The target is the replication protein from an unclassified Sporosarcina.

Target sequence: MSILEKEPLQFDRALAAKIGFNESIVLQQLHALLLDSEDMEGQQWVCKSYNAWRVQFPFWSVDTIKRTIKKLEKAGYIHSKRVGQKEKWYSVNYETCTTEAITLLPVYSDEKN

Starting minibinder: DRERIKARIIEALAEAYPYDPRMQRLLEAYRRAEGEEMERVLERVFDLAVDLSSNDEVLPRLFSILAQ

Here is the predicted structure of the unmutated complex.
């Protein structure tokens, strides 16, 4: 199975209306990336530089990506931490998602065709 | 190509909200903008589209264009 199988997240209209268009896309994508990451002490983390985010979303500027991530962090939907000099690690705050009735259910390949 | 994707998004929004004066103003600002200003205006365009969309298919269409 390839990472990202060419099956990026489906667009969730309700999520976009709740948290913002760009924010919904990034949150959904982070969730999908976490499904491919190793679980570390009961928490999954993805390491991504801003350049790596830009490769995934080439239509956005780095500044747009930074603003989107910052809004997600401020709203409590994601956590980030810096490890080393240039690398940030991201995780989804599933507690907040549950509290706000946000459904980012595991989108495994066996759930969709 | 980034520019082609952005052009498709602008066209779709102009067609979807031809009479919303806020959207018209933002789309006009996008046409005049360059570089980073273009990106900031586009972000505002998306936020307005979220505000204007309640039951239409505009947001899913924008995502489909971006996901190409």
């Amino acid at each position: 199975m390839s990472i990202l199988e060419k099956e990026p997240l489906q667009f969730d209209r309700a999520l976009a209306a709740k948290i913002g268009f760009n924010e919904s896309i990034v949150l959904q994508q982070l969730h999908a990336l976490l499904l491919d990451s190793e679980d570390m002490e009961g928490q999954q983390w993805v390491c991504k530089s801003y350049n790596a985010w830009r490769v995934q979303f080439p239509f956005w500027s780095v500044d747009t990506i930074k603003r989107t991530i910052k809004k997600l962090e401020k709203a409590g939907y994601i956590h980030s931490k810096r490890v080393g000099q240039k690398e940030k690690w991201y995780s989804v705050n599933y507690e907040t998602c549950t509290t706000e009735a946000i459904t980012l259910l595991p989108v495994y390949s066996d759930e969709k065709n | 190509d980034r520019e082609r994707i952005k052009a498709r998004i602008i066209e779709a929004l102009a067609e979807a909200y031809p009479y919303d004066p806020r959207m018209q103003r933002l789309l006009e600002a996008y046409r005049r903008a360059e570089g980073e200003e273009m990106e900031r205006v586009l972000e505002r365009v998306f936020d307005l589209a979220v505000d204007l969309s309640s039951n239409d298919e505009v947001l899913p269409r924008l995502f489909s264009i971006l996901a190409q």

All structures and outcomes here are a model's predictions, not laboratory measurements.

Round 1 changes binder phenylalanine 46 to glycine, removing a helix 3 ring that rests on target Phe21. When this replacement is applied, predicted contact with the target weakens greatly. The model cannot place the binder reliably. In this sequence background, the lost packing or glycine's flexibility may be responsible. The starting design remains the template, the best design so far, on which each round builds.

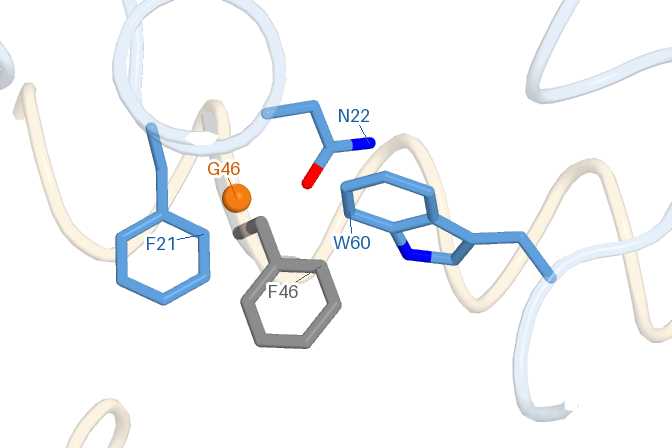
Phenylalanine 46 to glycine, overlaid on the template pose, with the old side chain gray, the new residue orange, and target Phe21, Asn22 and Trp60 blue. Throughout, dashed lines are the polar contacts of just the one model drawn; the description keeps to bonds found in a majority of the models.

Round 2 changes lysine 6 to aspartate, aspartate 47 to glutamate and asparagine 55 to glutamate. The old residues respectively graze target Phe59, sit near target Glu23 and brush target Arg13. Following these replacements, the target is expected to be bound far worse than by the template. No dependable complex emerges. Added negative charge may contribute, but no single replacement can be blamed.

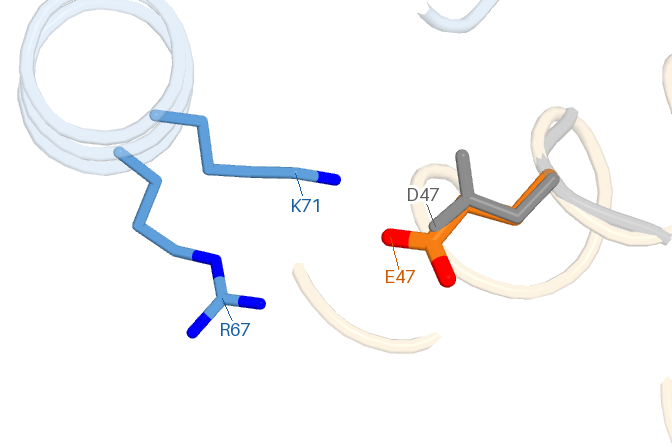
Aspartate 47 to glutamate, overlaid on the template pose, with target Arg67 and Lys71.

Round 3 changes glutamate 36 to arginine, phenylalanine 46 to lysine and valine 50 to glycine, all in helix 3. Glu36 lies against target Asp63, while the other two cover target Phe21, with Val50 also reaching target Ala17. Set against the template, the variant's computed binding is far inferior. Its placement is uncertain, plausibly because two nonpolar contacts go at once.

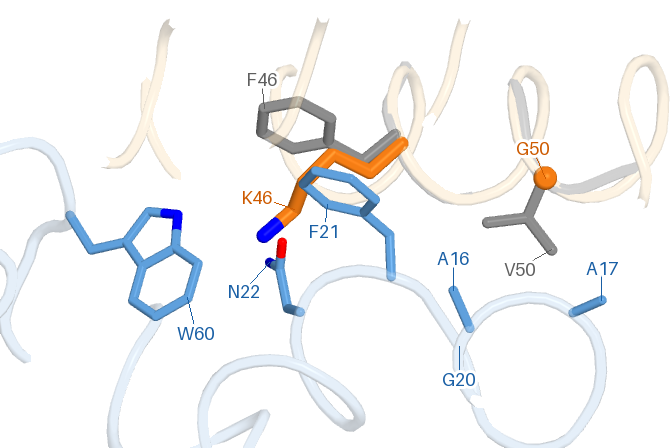
Valine 50 to glycine and phenylalanine 46 to lysine, overlaid on the template pose, with target Ala17, Phe21 and Trp60.

Round 4 changes phenylalanine 63 to leucine in helix 4, where the ring touches target Leu9, Gln10, Phe11 and Ile25. Predicted affinity is improved. Leucine keeps target Phe11 and Ile25 and adds Phe57, while binder Leu59 gains packing against target Arg13, although two hydrogen bonds elsewhere disappear. The smaller side chain probably settles more easily into this hydrophobic patch. This variant becomes the template.

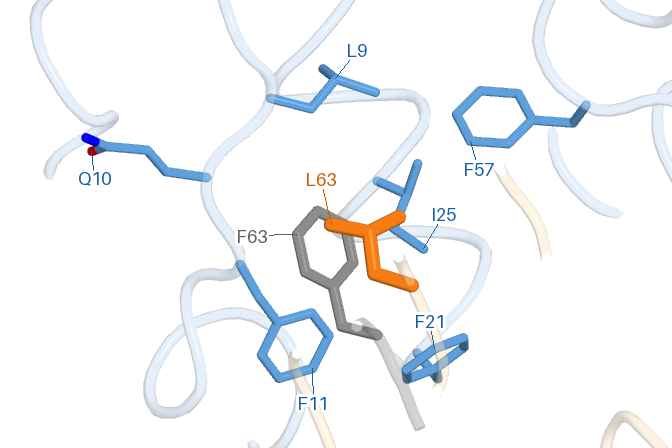
Phenylalanine 63 to leucine, with target Leu9, Phe11, Ile25 and Phe57.

Round 5 changes arginine 2 to proline, glutamate 36 to lysine and alanine 67 to tyrosine. On the target, the old residues respectively graze Phe59, lie near Asp63 and touch Phe57. Note that these replacements are expected to weaken the complex severely. The binder shifts: Tyr67 meets target Leu9, Ile25, Gln29 and Phe57, and helix 1 gains packing, but binder Glu43 loses its salt bridge to target Arg67. The new packing apparently fails to repay what the shift costs.

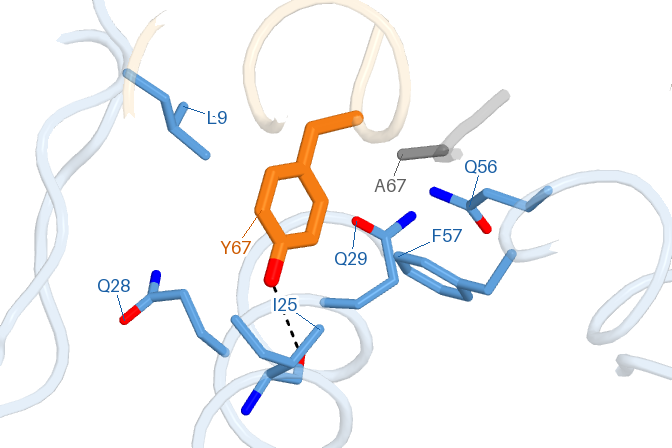
Alanine 67 to tyrosine, with the old binder overlaid on the new pose, beside target Leu9, Ile25, Gln29 and Phe57.

Round 6 changes aspartate 47 to asparagine, leucine 59 to phenylalanine and leucine 63 to methionine. Asp47 hydrogen-bonds to the backbone of target Phe21, close to target Glu23. Leu59 touches target Phe11 and Arg13, and Leu63 touches target Phe11, Ile25 and Phe57. For this set, the model expects binding to rise.

Asn47 keeps the hydrogen bond without the like-charge repulsion. Binder Phe59 offers the same partners a broader surface, and Met63 trades target Phe57 for Leu9. Any of these could help, and all three enter the template.

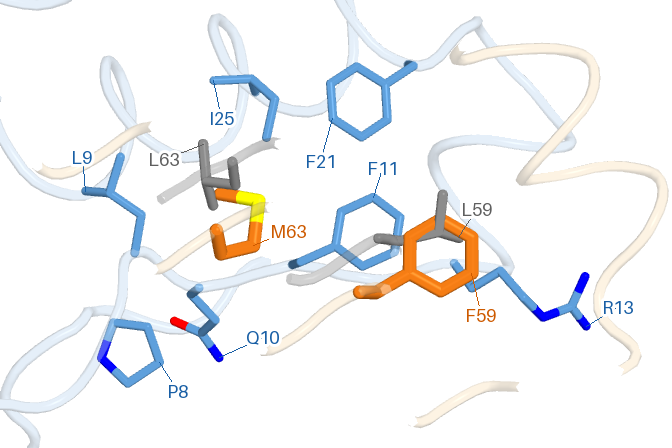
Leucine 63 to methionine and leucine 59 to phenylalanine, with target Leu9, Phe11, Arg13 and Ile25.

Round 7 changes lysine 6 to serine, glutamate 39 to glycine and methionine 63 to alanine. Lys6 skims target Phe59, Glu39 rests on target Trp60 and hydrogen-bonds to Ser61 and Thr64, and Met63 contacts target Leu9, Phe11 and Ile25. When these replacements are applied, modelled contact with the target weakens sharply. No reliable arrangement is found, probably because a polar anchor and a hydrophobic one are cut away together.

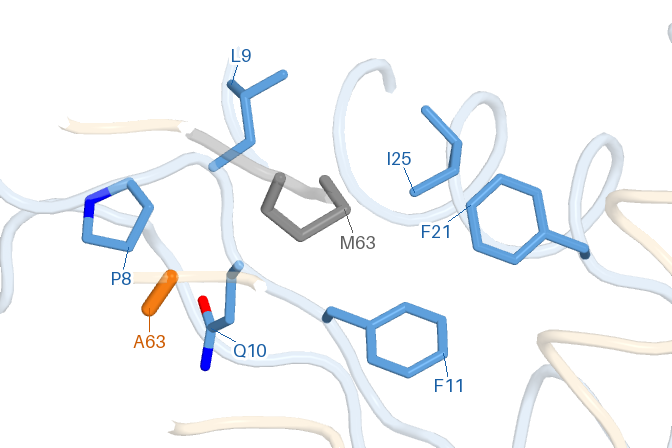
Methionine 63 to alanine, overlaid on the template pose, with target Leu9, Phe11 and Ile25.

Round 8 changes methionine 38 to alanine, phenylalanine 46 to glycine and proline 60 to asparagine. Only Phe46 has a steady partner, target Phe21. Following these replacements, the target is predicted to be bound better than by the template, and all three are carried forward.

Gly46 hardly reaches target Phe21, binder Glu43 gains contact with target Asn22, and binder Arg2 and Val50 lose some packing. These contacts do not explain the gain. The same glycine is very costly alone in round 1, so context matters. Perhaps removing proline relaxes helix 4, or the replacements adopted since then make the ring dispensable.

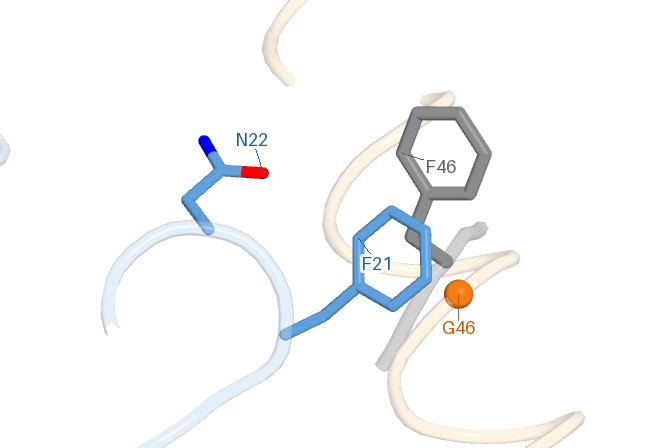
Phenylalanine 46 to glycine, with target Phe21 and Asn22.

Round 9 changes arginine 40 to lysine, aspartate 56 to glutamate and phenylalanine 59 to asparagine. Arg40 lies near target Arg67, Asp56 forms a salt bridge with target Arg13, and binder Phe59 lies against target Phe11, Arg13 and Phe21. Compared with the template, predicted binding is far inferior. The model finds no convincing fit. Exchanging the ring for a small polar group is a likely cause, though the lengthened acid may contribute.

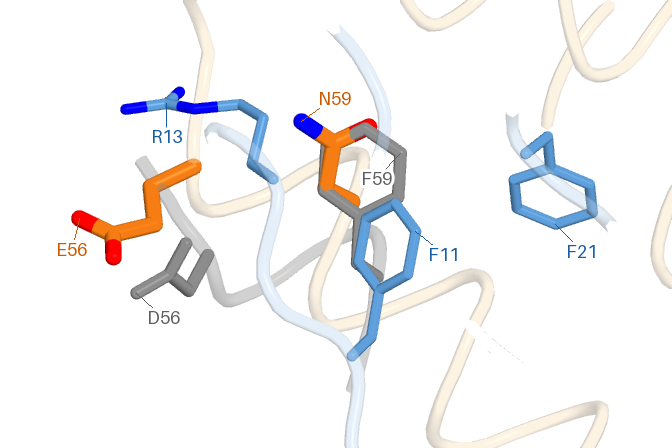
Phenylalanine 59 to asparagine and aspartate 56 to glutamate, with target Phe11, Arg13 and Phe21.

Round 10 changes serine 53 to alanine, methionine 63 to leucine and alanine 67 to phenylalanine. Ser53, in a loop, brushes target Arg13, Met63 contacts target Leu9, Phe11, Phe21 and Ile25, and Ala67 grazes target Lys6. Predicted affinity is essentially unaltered, so the template stays. Ala53 rests on target Arg13, Leu63 lets go of target Leu9, and Phe67 spreads over target Leu9, Phe11, Ile25, Phe57 and Phe59. More contact need not mean better predicted binding.

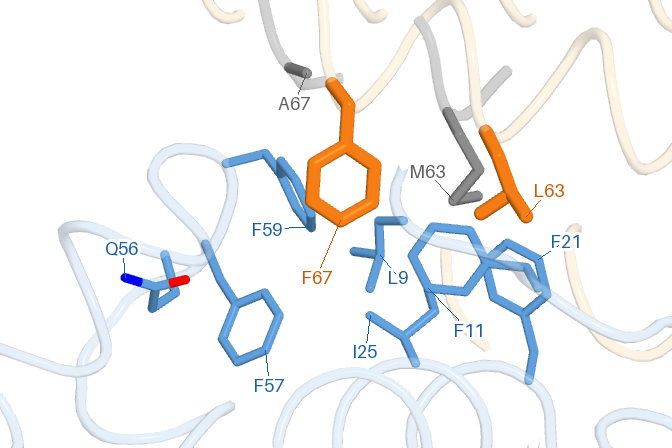
Methionine 63 to leucine and alanine 67 to phenylalanine, with target Leu9, Phe11, Ile25 and Phe57.

Round 11 changes glutamate 39 to asparagine, glutamate 43 to methionine and valine 50 to asparagine. Glu39 hydrogen-bonds to target Ser61 and Thr64, Glu43 pairs with target Arg67 and Lys71, and Val50 sits on target Phe11, Ala16 and Ala17. These replacements are expected to weaken the complex greatly. The binder has no settled position, probably because helix 3 gives up charge pairing and nonpolar packing together.

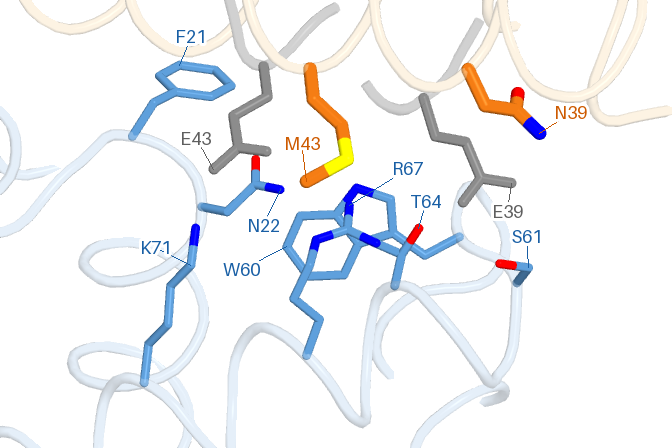
Glutamate 43 to methionine and glutamate 39 to asparagine, overlaid on the template pose, with target Ser61, Thr64, Arg67 and Lys71.

Round 12 changes glutamate 36 to histidine, valine 50 to arginine and serine 53 to tyrosine. Glu36 forms a salt bridge with target Arg67, Val50 covers target Phe11, Ala16 and Ala17, and Ser53 skims target Arg13. Here the model expects binding to fall steeply. It offers no trustworthy complex. A long, charged arginine seems poorly suited to valine's nonpolar site, although its effect is not isolated.

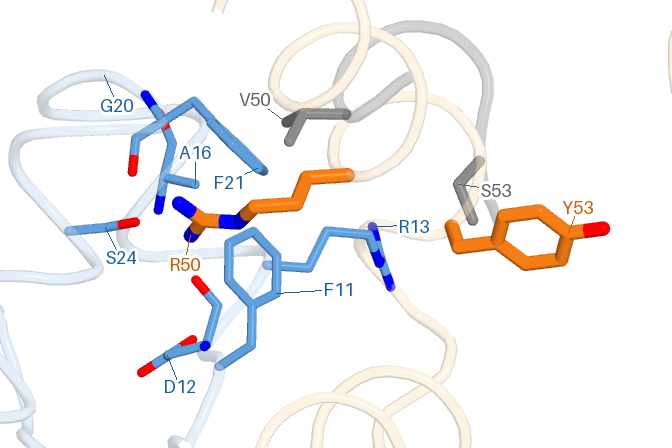
Valine 50 to arginine and serine 53 to tyrosine, overlaid on the template pose, with target Phe11, Arg13 and Ala16.

Round 13 changes arginine 40 to glycine, asparagine 47 to tryptophan and phenylalanine 59 to tryptophan. Arg40 neighbours target Arg67, Asn47 bonds to the backbone of target Phe21, and binder Phe59 touches target Phe11, Arg13 and Phe21. With these applied, predicted contact with the target weakens drastically. Docking becomes uncertain. The tryptophans may be too bulky, and glycine may loosen helix 3.

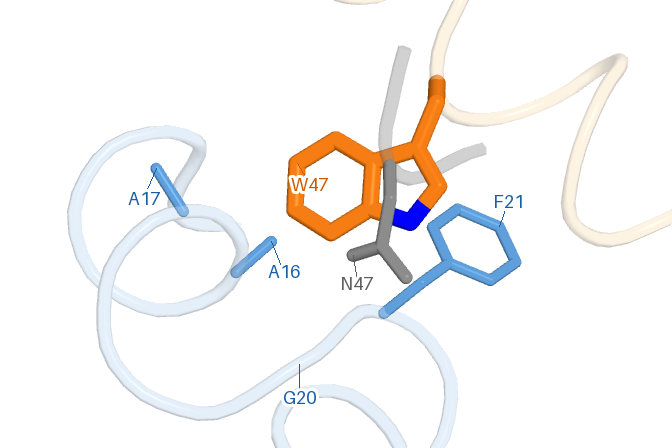
Asparagine 47 to tryptophan, with target Ala16, Ala17, Gly20 and Phe21.

Round 14 changes valine 50 to alanine, methionine 63 to tryptophan and leucine 66 to glutamine. Val50 and Met63 contact the patch around target Phe11, while Leu66 rests on target Phe59. Following these replacements, the target is expected to be bound far worse than by the template. No clear binding mode remains, suggesting that the nonpolar face cannot absorb these changes in size and polarity together.

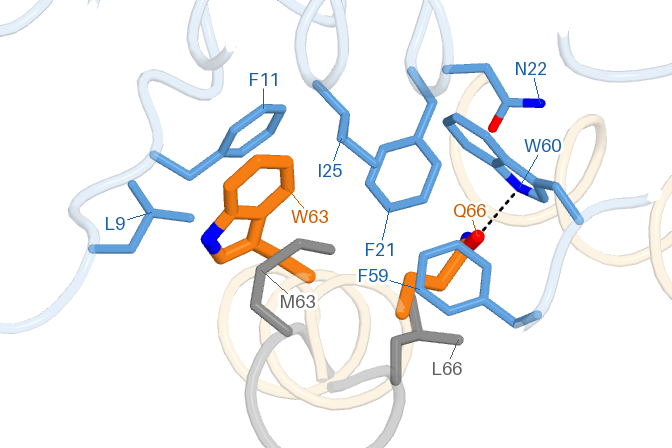
Methionine 63 to tryptophan and leucine 66 to glutamine, with target Phe11, Phe21, Ile25 and Phe59.

Round 15 changes glutamate 36 to tyrosine, serine 54 to alanine and aspartate 56 to glutamate. Glu36 pairs with target Arg67, Ser54 grazes target Arg13, and Asp56 pairs with that same Arg13. Set against the template, computed binding is far inferior. Tyr36 touches target Asp63 and Thr64 and hydrogen-bonds to Arg67, while Ala54 and Glu56 make only glancing contact. Both salt bridges are gone, which probably explains the decline.

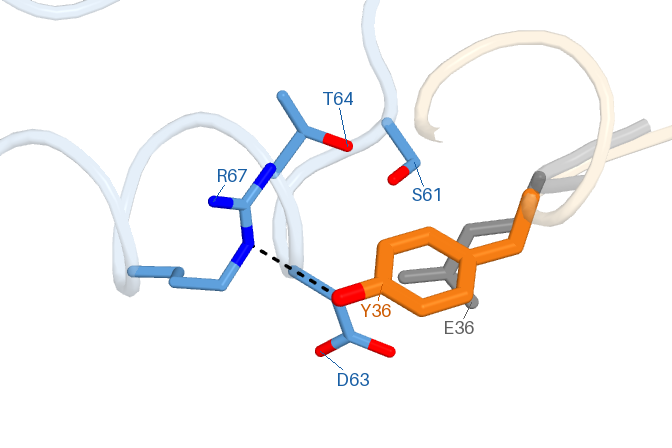
Glutamate 36 to tyrosine, with target Asp63, Thr64 and Arg67.

Round 16 changes glutamate 43 to aspartate. The glutamate touches target Asn22 and forms salt bridges with target Arg67 and Lys71. Predicted affinity is severely compromised. Aspartate gains a hydrogen bond to the backbone of target Asn22, but loses both bridges and stays near target Glu23. One methylene shorter, it apparently keeps the repulsion without reaching the positive charges.

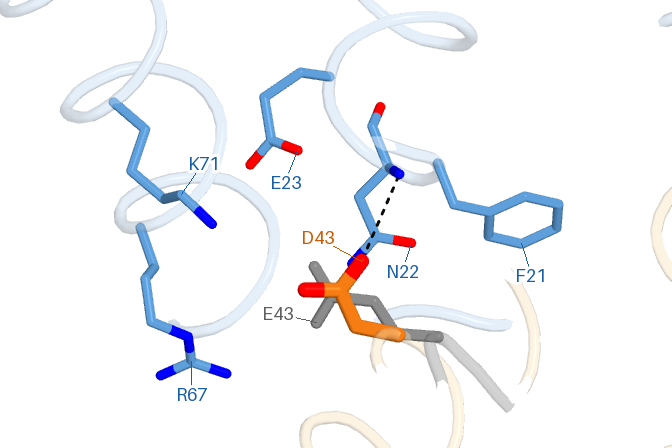
Glutamate 43 to aspartate, with target Asn22, Glu23, Arg67 and Lys71.

Round 17 changes glutamate 43 to phenylalanine, aspartate 56 to asparagine and alanine 67 to valine. Glu43 pairs with target Arg67 and Lys71, Asp56 pairs with target Arg13, and Ala67 brushes target Lys6. Note that this set is expected to weaken the complex greatly. The binder cannot be placed with confidence, plausibly because neutral side chains cannot sustain those salt bridges.

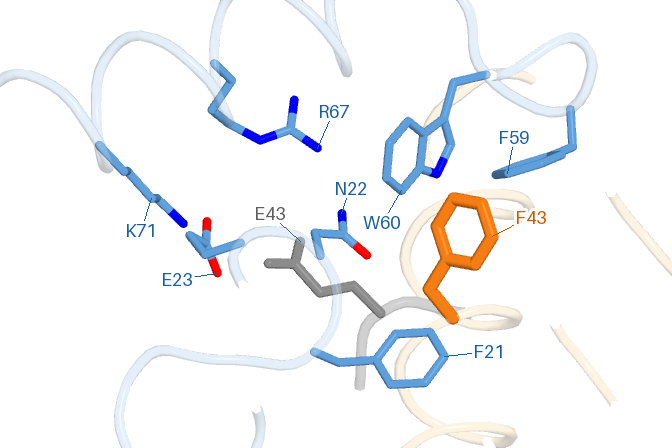
Glutamate 43 to phenylalanine, overlaid on the template pose, with target Asn22, Arg67 and Lys71.

Round 18 changes leucine 66 to glutamine in helix 4, where leucine lies against target Phe59. For this replacement, the model expects binding to fall sharply. Glutamine still touches the same ring, so the contacts alone do not explain the loss. A polar amide is probably costly to bury there.

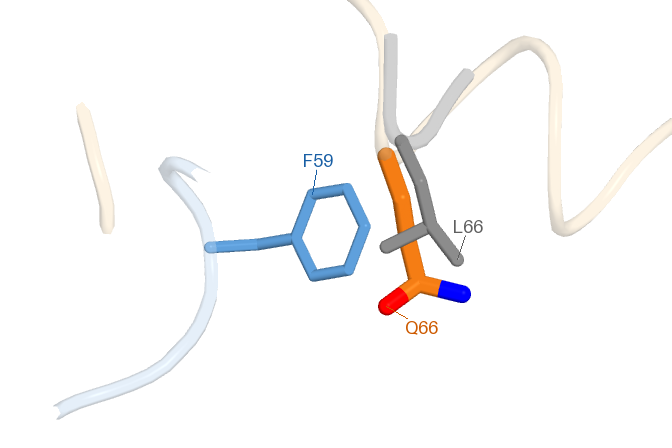
Leucine 66 to glutamine, with target Phe59.

The best design overall is the template from round 8, predicted to bind far better than the start. It carries Ala38, Gly46, Asn47, Phe59, Asn60 and Met63.

Final sequence: DRERIKARIIEALAEAYPYDPRMQRLLEAYRRAEGEEAERVLERVGNLAVDLSSNDEVFNRLMSILAQ

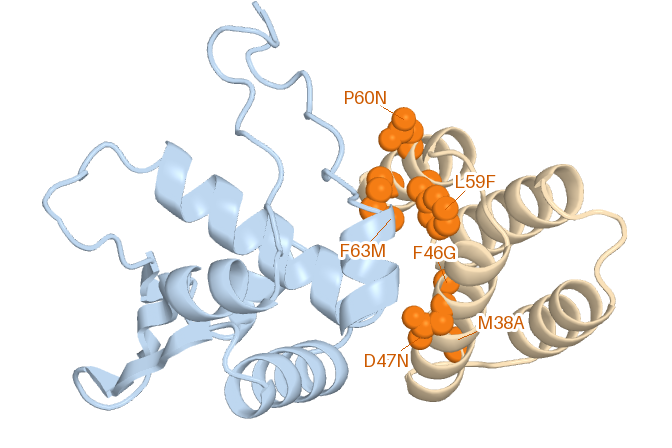
The whole final complex, with the target pale blue, the binder pale orange and side chains that differ from the start as orange spheres.

The predictions favor a binder with a nonpolar face over target Leu9, Phe11, Ala16, Ala17, Phe21, Ile25 and Phe59. On the binder, that means valine at 50, phenylalanine at 59, methionine or leucine at 63, and leucine at 66. A ring at 46 is dispensable in the final background, though not in the starting one.

Around this face, they favor polar side chains of the right reach. Binder Glu43 spans to target Arg67 and Lys71, binder Glu36 also pairs with Arg67, and binder Asp56 pairs with target Arg13. Binder Glu39 hydrogen-bonds to target Ser61 and Thr64, and neutral Asn47 meets the backbone of target Phe21.

The clearest things to avoid, each tested alone, are shortening the acid at 43 and putting glutamine at 66. Combined replacements also argue, less directly, against tryptophan at 47, 59 or 63, against tiny or polar residues in the nonpolar face, and against trading salt bridges for extra packing.